Tuning a minibinder against acyl-CoA thioester hydrolase

Target, acyl-CoA thioester hydrolase: MKNKTFSQSKEKQPDIKSDKPSNTDSFRYKFQIETRFADFDMMGHVNNVTYFTYLEIARTKYWSHAISWDWEKTGVVVAQASMDYINPIFIKDKISIYVRTSRIGNSSFDLDYIIVKHLGDTEQICSRGKTVCVAFDYATQKAISIPEAEKNQMIQYEQL

Starting binder: MSKITFRFDFGGRTYTVEVPVDEDEDGEYQSSADFDFARAIATIRLPDREIVFDVNRGIIEEFR

This is the structural model for those sequences.
């Protein structure tokens, strides 16, 4: 049997799980999620698919209202997503989601998310998420550089 | 213990993975789910194992 020769060490791709925030202190954008009866399974917990739906709703709001992303000109695809499950969400819970941009590359940028439930005057963390987003031209099916306007808005909003 | 259920459609079958969620035990998360959409790989990390769904290779792997 012929062994394959490696010219360099086998490298693992970076694990998206690292660098998720542990609290909401550095977040500037918060969006209250309107839950629906269909969001919950028979045990009264939010379904796993729905957590990622909450991320999608929140980042769309974040891009439209906080950093003014022009969806009509520039596409975005999610290359990677990560979720830490900490506390379940029940049907009576009032929940909000925090969103920030935590890293900006040439074509990619990372969004961080924290989903909280409201407990009177305090918040309890339910989950922490991260998405690696890539600016994308749907017509050419290729990654593109983040447009300067959207890049500058993210930098200015997040004070990077 | 509470749980969250993932459902994956894979090879014409539906796979269900329960992800345990420990409420405020010490502020540490107990489980996670990671998706790499370019490679079509999902990784579910539990306290005692890791389950990898590799859609393009048509395999499910479990690591202790």
């Amino acid at each position: 049997m012929k062994n394959k020769t490696f010219s360099q060490s086998k490298e693992k791709q970076p694990d998206i799980k690292s660098d998720k925030p542990s609290n909401t202190d550095s977040f500037r954008y918060k969006f209250q999620i309107e839950t629906r009866f269909a969001d919950f399974d028979m045990m009264g917990h939010v379904n796993n698919v729905t957590y990622f739906t909450y991320l999608e709703i929140a980042r769309t709001k974040y891009w439209s209202h906080a950093i003014s992303w022009d969806w009509e000109k520039t596409g975005v695809v999610v290359a990677q997503a990560s979720m830490d499950y900490i506390n379940p969400i029940f049907i009576k819970d009032k929940i909000s989601i925090y969103v920030r941009t935590s890293r900006i590359g040439n074509s990619s940028f990372d969004l961080d998310y924290i989903i909280v439930k409201h407990l009177g005057d305090t918040e309890q963390i339910c989950s922490r998420g991260k998405t690696v987003c890539v600016a994308f031209d749907y017509a050419t099916q290729k990654a593109i550089s983040i447009p300067e306007a959207e890049k500058n808005q993210m930098i200015q909003y997040e004070q990077l | 213990m509470s749980k969250i259920t993932f459902r994956f459609d894979f090879g014409g079958r539906t796979y269900t993975v329960e992800v345990p969620v420990d409420e405020d035990e010490d502020g540490e998360y107990q489980s996670s789910a990671d998706f790499d959409f370019a490679r079509a790989i999902a990784t579910i990390r539990l306290p005692d194992r890791e389950i990898v769904f590799d859609v393009n290779r048509g395999i499910i792997e479990e690591f202790r």

Nothing here was measured in an experiment; all structures and effects on binding are computational predictions.

1. Glu28→Ile, in a binder loop, outperformed the starting design in silico and became the running best. The starting binder could not be placed on the target with any certainty, so there were no old contacts to compare. The new isoleucine only brushed the target's Asn48 and Tyr85. Those light contacts explain little alone, but a nonpolar side chain may have been easier than a charged carboxylate to shelter beside that tyrosine ring.

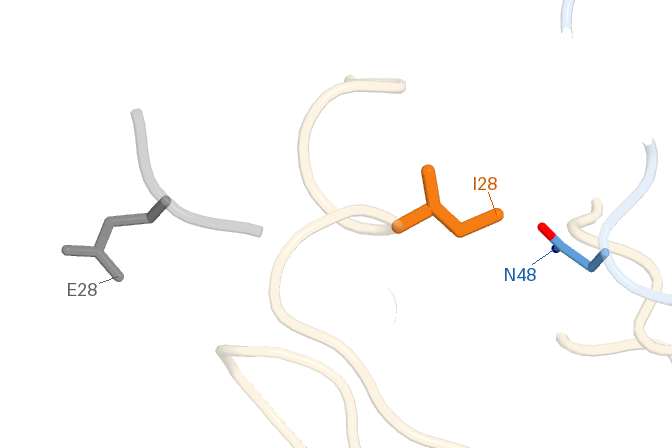
Glu28→Ile near target Asn48, with the old binder overlaid on the new pose (old side chain gray, new one orange, target residues blue). Dashes in these pictures mark polar contacts in a single prediction; the discussion ignores those that don't recur across predictions.

2. Arg7→His and Phe35→Ile together were predicted to stabilize the complex, and both were kept. In the binder's first strand, His7 lay against target Val49 as the arginine had, and its backbone now also hydrogen-bonded to target Asn48. In the third strand, Ile35 preserved phenylalanine's contact with target Phe52 and its backbone pairing with target Ala81. Isoleucine suits a β-strand and remains hydrophobic, but the binder also repositioned, and neither change could be credited separately.

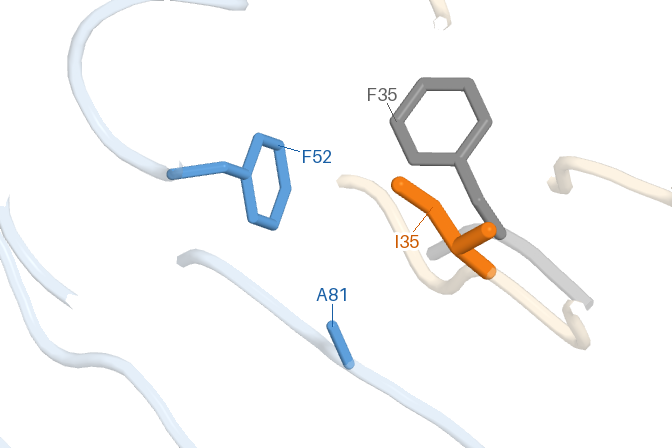
Phe35→Ile beside target Phe52 and Ala81, with the old binder overlaid on the new pose.

3. With Gln30→Gly, the variant outperformed the running best in silico and replaced it. The glutamine, in the binder's third strand, had touched target Asp15 and hydrogen-bonded to the backbone of target Ile86. Glycine gave up both and retained only the main-chain hydrogen bond with target Tyr85. The contacts did not explain the gain; possibly glycine's freedom helped the chain pass from loop to strand.

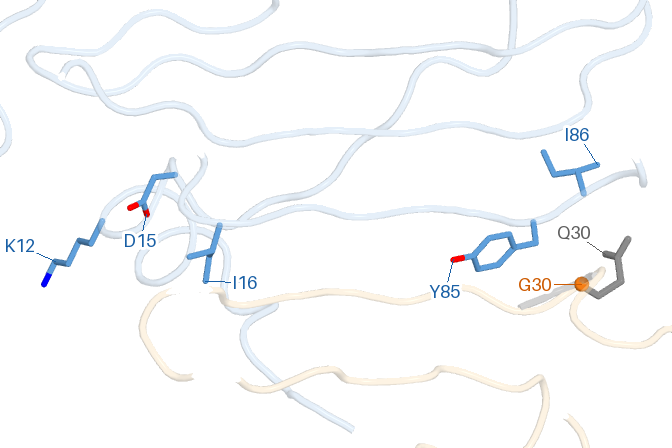
Gln30→Gly with target Lys12, Asp15, Ile16, Tyr85 and Ile86.

4. Phe6→Asn was predicted to destabilize the complex severely and was discarded. From the binder's first strand, Phe6 had rested against the target's Asn48 and Tyr85. With asparagine there, the model no longer found a reliable binding arrangement. A small polar amide probably could not replace the broad ring, whether in covering the target or in supporting the binder's own fold.

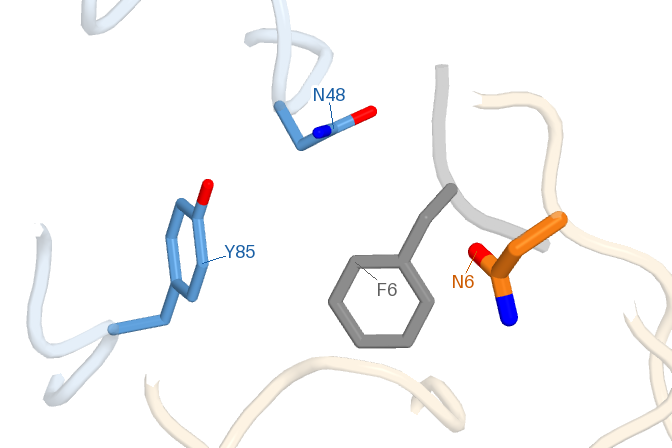
Phe6→Asn near target Asn48 and Tyr85, with the variant overlaid on the earlier pose.

5. The combination of Tyr29→His, Ala33→Leu and Glu50→Gln underperformed in silico, so the running best stood. In the binder's loop, His29 still reached the target stretch from Tyr85 to Pro88 but lacked tyrosine's hydrogen bond to target His45. Leu33, in the third strand, kept its backbone pairing with target Met83 and added contact with target Phe52. Position 50, in the fifth strand, had no lasting contact before or after. As the binder moved, its Phe6 left target Tyr85 and its His7 lost the bond to target Asn48. These losses may have outweighed leucine's extra packing, though no single change could be blamed.

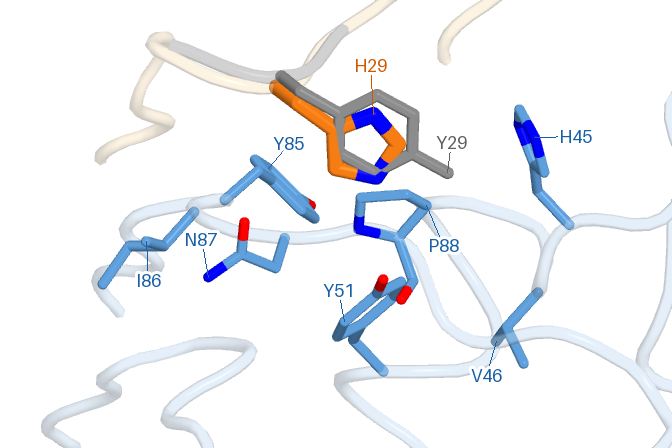
Tyr29→His with target His45, Val46, Tyr51 and Tyr85 through Pro88.

6. Tyr29→Phe, Asp34→Thr and Phe37→Tyr were jointly predicted to stabilize the complex, giving a new running best. Phe29 still covered target Tyr85 through Pro88, but leaned on target His45 without hydrogen-bonding to it. In the third strand, Thr34 traded aspartate's hydrogen bond to target Ser82 for packing against that serine and target Gln80. Tyr37, in the following loop, matched phenylalanine's contacts with target Val78 through Ala81, including the backbone bond to Ala79. Binder Phe6 lost touch with target Tyr85. Threonine's preference for strands could have helped, but the gain belonged to the set.

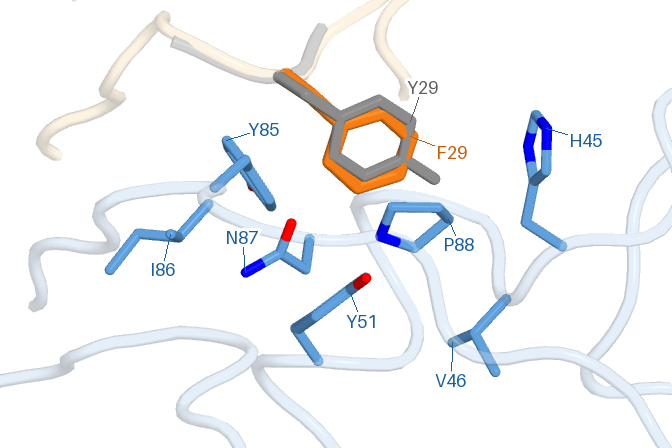
Tyr29→Phe with target His45, Val46, Tyr51 and Tyr85 through Pro88.

7. Phe29→Tyr, a reversion, outperformed the running best in silico and was carried forward with Thr34 and Tyr37. The binder adjusted its position, the ring stayed against target Tyr85, Ile86, Asn87 and Pro88, and the hydrogen bond to target His45 returned. Since the residues differ only by a hydroxyl, that bond was the likely benefit. This also suggested that the previous variant had improved despite its phenylalanine.

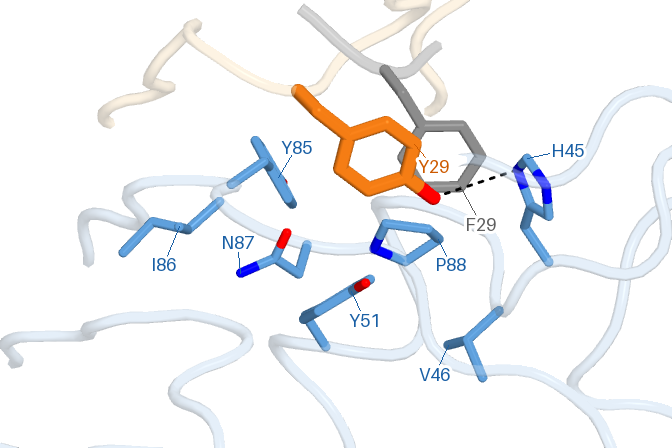
Phe29→Tyr with target His45, Val46, Tyr51 and Tyr85 through Pro88.

8. Ala33→Thr with Arg39→Lys was predicted to destabilize the complex, and neither was kept. Binder Thr33 retained alanine's backbone pairing with target Met83, while also touching and hydrogen-bonding to target Tyr85. Neither residue at loop position 39 engaged the target consistently. The binder settled differently, however, costing Tyr29 its bond to target His45 and Thr34 its contact with target Gln80. The new hydrogen bond apparently did not make up for the disturbance to its neighbors.

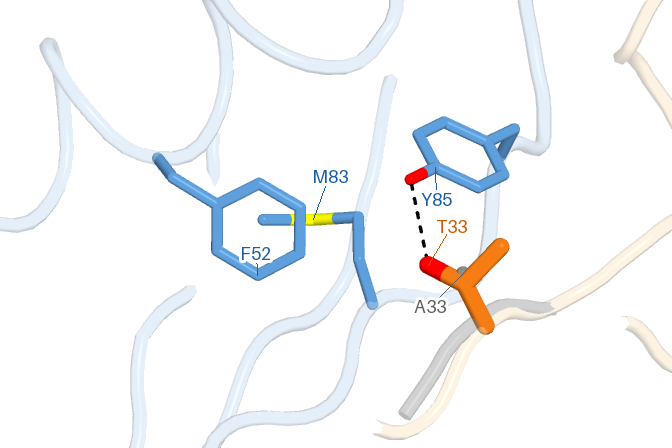
Ala33→Thr with target Phe52, Met83 and Tyr85.

9. Ser32→Tyr plus Ala33→Leu underperformed by a wide margin in silico and was dropped. Both changes enlarged side chains in the binder's third strand. Ser32 had touched target Asp84, whereas tyrosine spread over Ser82, Met83 and Asp84. Leu33 reached target Phe52 and Tyr85 while staying paired with Met83. Elsewhere in the displaced binder, Thr5 gained a backbone bond to target Asn48, but His7 lost its own along with its Val49 contact, and Thr34 left target Gln80. The added bulk may have pushed the binder out of a better fit.

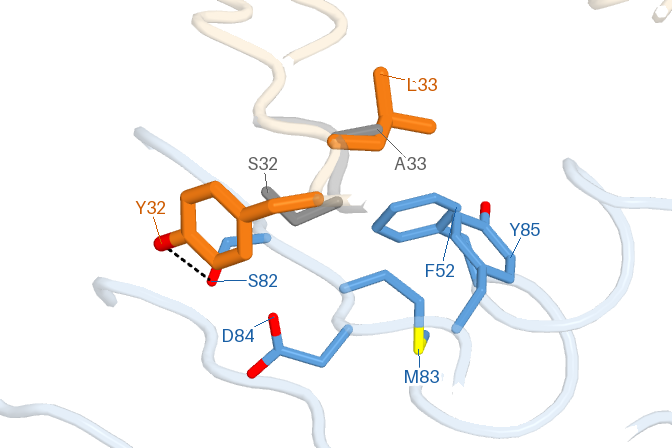
Ser32→Tyr and Ala33→Leu with target Phe52 and Ser82 through Tyr85.

10. On its own, Ala33→Thr was predicted to destabilize the complex greatly and was rejected. Binder Ala33 had paired with the backbone of target Met83; with threonine, no trustworthy placement of the binder emerged. This change was therefore enough to do harm without Arg39→Lys, although the contacts did not reveal why the pair had fared less badly. With the leucine variants, it suggested little room for anything beyond a methyl group here.

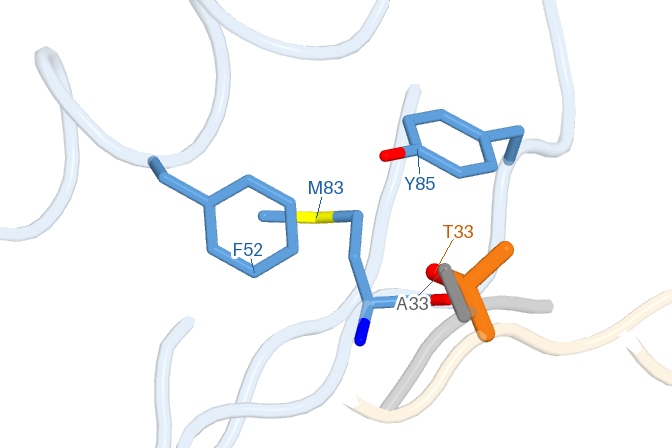
Ala33→Thr near target Phe52, Met83 and Tyr85, with the variant overlaid on the earlier pose.

11. A variant carrying Phe6→Ile, Ile28→Val and Tyr29→Met underperformed badly in silico and was set aside. Binder Phe6 and Ile28 had each contacted target Asn48 and Tyr85. Ile6 made no persistent contact, and the shorter Val28 reached only Asn48. Met29 followed target Tyr85 through Pro88 but did not hydrogen-bond to His45. The binder moved, also losing the bond from His7 to target Asn48 and the contact of Tyr37 with target Ala81. All the replacements were hydrophobic, so shape and reach seemed to matter too, although their effects could not be separated.

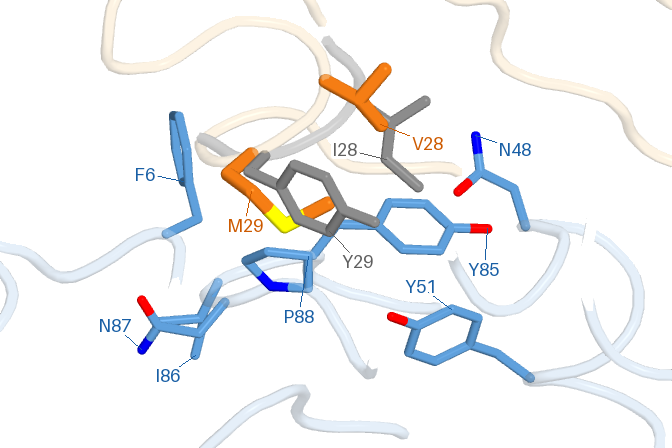
Tyr29→Met and Ile28→Val with the target's Phe6, Asn48, Tyr51 and Tyr85 through Pro88.

12. Phe6→Tyr performed about the same as the running best in silico, and phenylalanine stayed. After some movement of the binder, Tyr6 still lay against target Asn48 but no longer against Tyr85. Compared with the asparagine result, this suggested that a large ring mattered more at this position than the particular contact with Tyr85. The added hydroxyl found no hydrogen-bonding partner on the target.

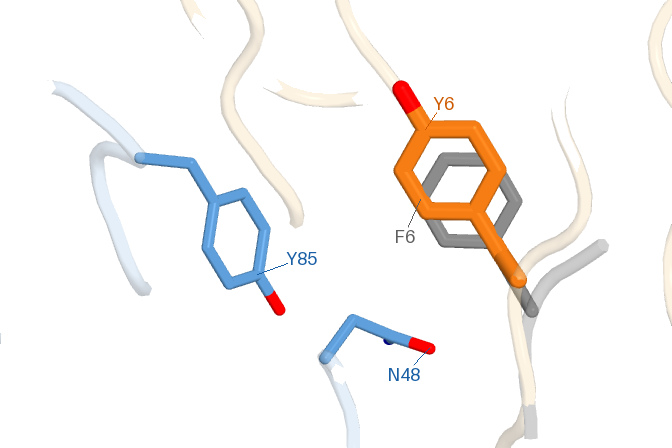
Phe6→Tyr with target Asn48 and Tyr85.

13. Together, Tyr29→Phe, Ala33→Thr and Ala38→Phe were predicted to destabilize the complex sharply, and none was retained. Previously, binder Tyr29 had bonded to target His45, Ala33 had paired with target Met83, and loop residue Ala38 had just grazed target Ala79. The variant's placement was too uncertain to assign new contacts. Phe29 and Thr33 had each already compared poorly in single changes, so the result said little about Phe38.

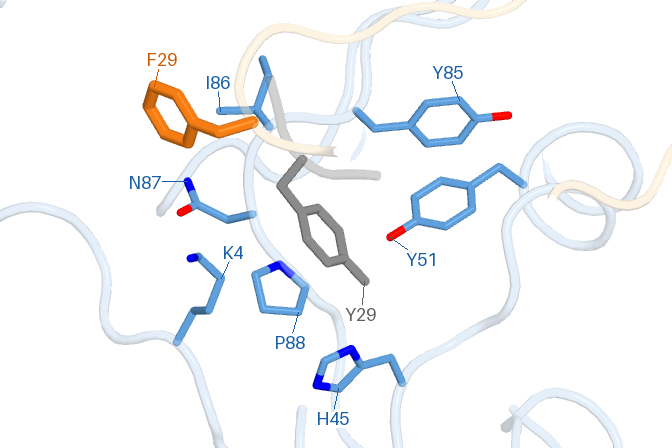
Tyr29→Phe near target Lys4, His45, Tyr51 and Tyr85 through Pro88, with the variant overlaid on the earlier pose.

14. Tyr29→Gln fell far short of the running best in silico and was not adopted. Glutamine kept contact with target Ile86, Asn87 and Pro88 but lost Tyr85 and the hydrogen bond to His45. The binder shifted, and its Tyr37 came away from target Ala81. An amide can form hydrogen bonds, but this flexible side chain probably lacked both tyrosine's reach and its flat packing surface.

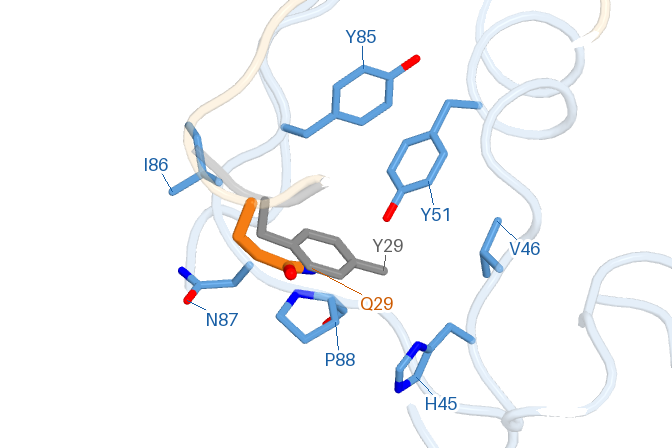
Tyr29→Gln with target His45, Val46, Tyr51 and Tyr85 through Pro88.

15. The single change Tyr37→Leu was predicted to destabilize the complex, so tyrosine remained. Binder Leu37 held on to target Val78 and Ala79, including the backbone bond to Ala79, but did not extend to Gln80 or Ala81. As the binder reoriented, its Tyr29 also lost the bond to target His45. Phenylalanine and tyrosine had both covered this whole stretch, which pointed to the value of an aromatic ring lying along the target strand.

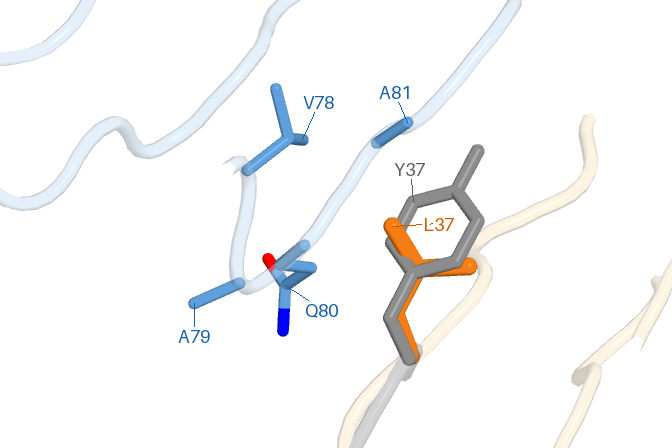
Tyr37→Leu with target Val78, Ala79, Gln80 and Ala81.

16. Phe6→Leu, His7→Asn and Ile28→Thr, made together, heavily underperformed in silico and were abandoned. Leu6 still met target Asn48 and Tyr85, but Asn7 only skimmed Asn48 and Val49, without histidine's backbone bond. Thr28 left Asn48 and Tyr85 for a faint contact with target Pro14. In the altered arrangement, binder Ser2 touched target Pro88, Lys3 bonded through its backbone to target His45, and Ile4 met target Tyr51. Meanwhile, binder Tyr29 lost His45, Tyr85 and Ile86. The new contacts near the binder's N-terminus seemed a poor exchange for those around its loop.

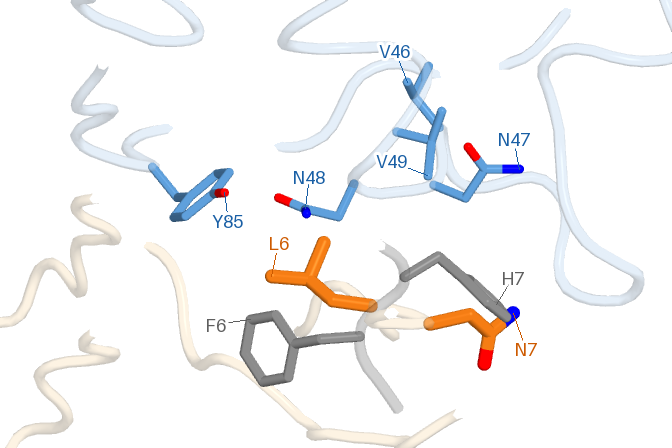
Phe6→Leu and His7→Asn with target Val46, Asn47, Asn48, Val49 and Tyr85.

17. Tyr29→Asp was predicted to destabilize the complex substantially and was left behind. With the binder repositioned, the short aspartate touched only target Asn87 and Pro88, giving up Tyr85, Ile86 and the bond to His45. Most of the ring's coverage was gone, and shielding a carboxylate from water at this partly nonpolar site may have added a further cost.

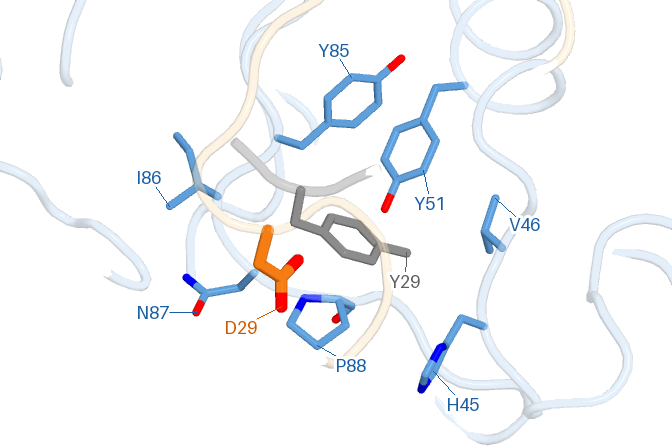
Tyr29→Asp with target His45, Val46, Tyr51 and Tyr85 through Pro88.

18. With Ile28→Lys, the binder underperformed dramatically in silico, and isoleucine was kept. Lysine still lay against target Tyr85 but lost Asn48, and the binding arrangement changed. Glutamate had also been worse than isoleucine at this loop position. Since both charges fared poorly, the site appeared to prefer a compact hydrophobic side chain.

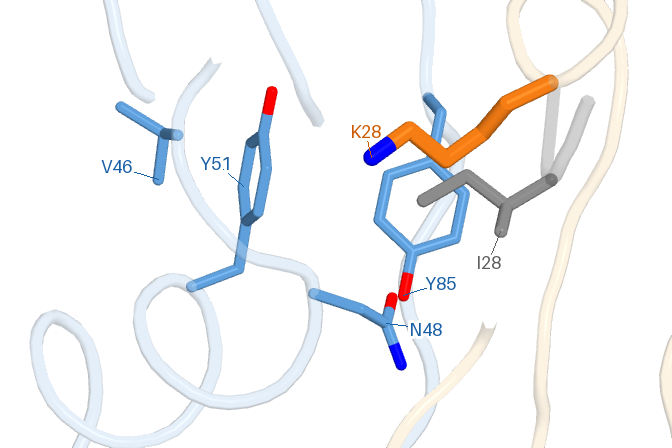
Ile28→Lys with target Val46, Asn48, Tyr51 and Tyr85.

19. Glu25→Ile combined with Tyr29→Leu was predicted to destabilize the complex strongly and was not taken forward. Binder loop position 25 made no stable target contact with either side chain. The binder moved, and Leu29 reached only target Asn87 and Pro88, missing Tyr85, Ile86 and the His45 hydrogen bond. Losing the tyrosine was the likelier cause, given the other replacements there, though an effect of Ile25 on the loop could not be excluded.

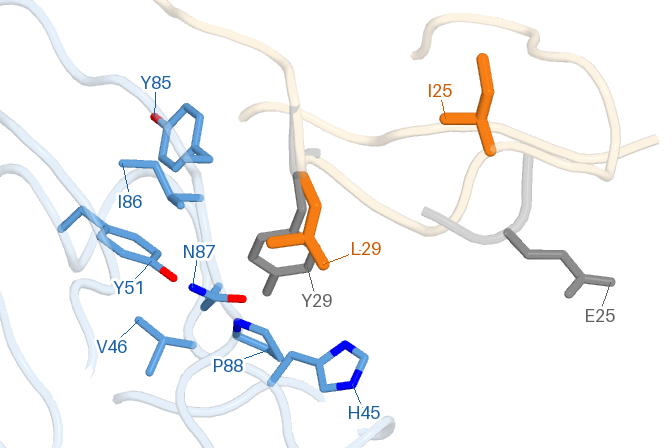
Tyr29→Leu and Glu25→Ile with target His45, Val46, Tyr51 and Tyr85 through Pro88.

The overall best was variant 7, which carried Arg7→His, Glu28→Ile, Gln30→Gly, Asp34→Thr, Phe35→Ile and Phe37→Tyr. It far outperformed the starting design in silico, and its interface was predicted with confidence.

Final binder: MSKITFHFDFGGRTYTVEVPVDEDEDGIYGSSATIDYARAIATIRLPDREIVFDVNRGIIEEFR

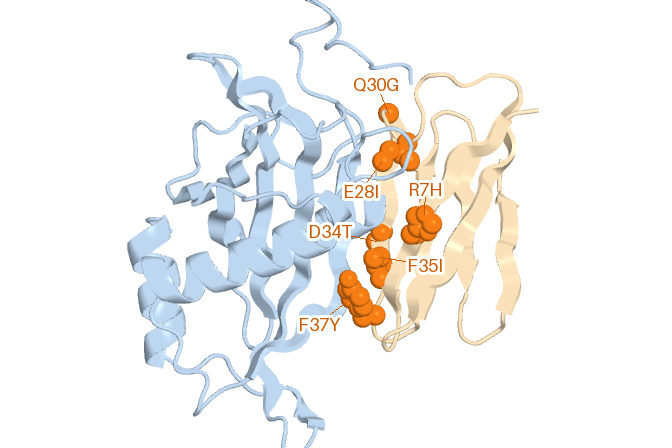
The whole final complex, with the target pale blue, the binder pale orange and side chains that differ from the start as orange spheres.

For this target, the predictions favored a binder strand paired along the target strand running from Ala79 to Tyr85. Binder Gly30 and Ser31 made backbone hydrogen bonds with target Tyr85, Ala33 with Met83, Ile35 with Ala81 and Tyr37 with Ala79. Small residues suited positions 30 and 33: glycine beat glutamine, and every variant that enlarged Ala33 fared worse. Ser32 against target Asp84, Thr34 against Gln80 and Ser82, and hydrophobic Ile35 against Phe52 completed this strand, though none was tested alone.

Aromatic rings were favored at both ends. Position 29 did best with tyrosine, whose ring covered target Tyr85 through Pro88 while the side chain hydrogen-bonded to His45. Position 37 preferred a ring spanning target Val78 through Ala81. Around target Asn48 and Tyr85, the predictions favored isoleucine at binder position 28 and phenylalanine or tyrosine at position 6, with His7 alongside touching Val49 and bonding through its backbone to Asn48. They argued against charge at position 28, a small polar residue at 6, any of the tested replacements for Tyr29, leucine at 37 and extra bulk at 33, even where that bulk added contacts.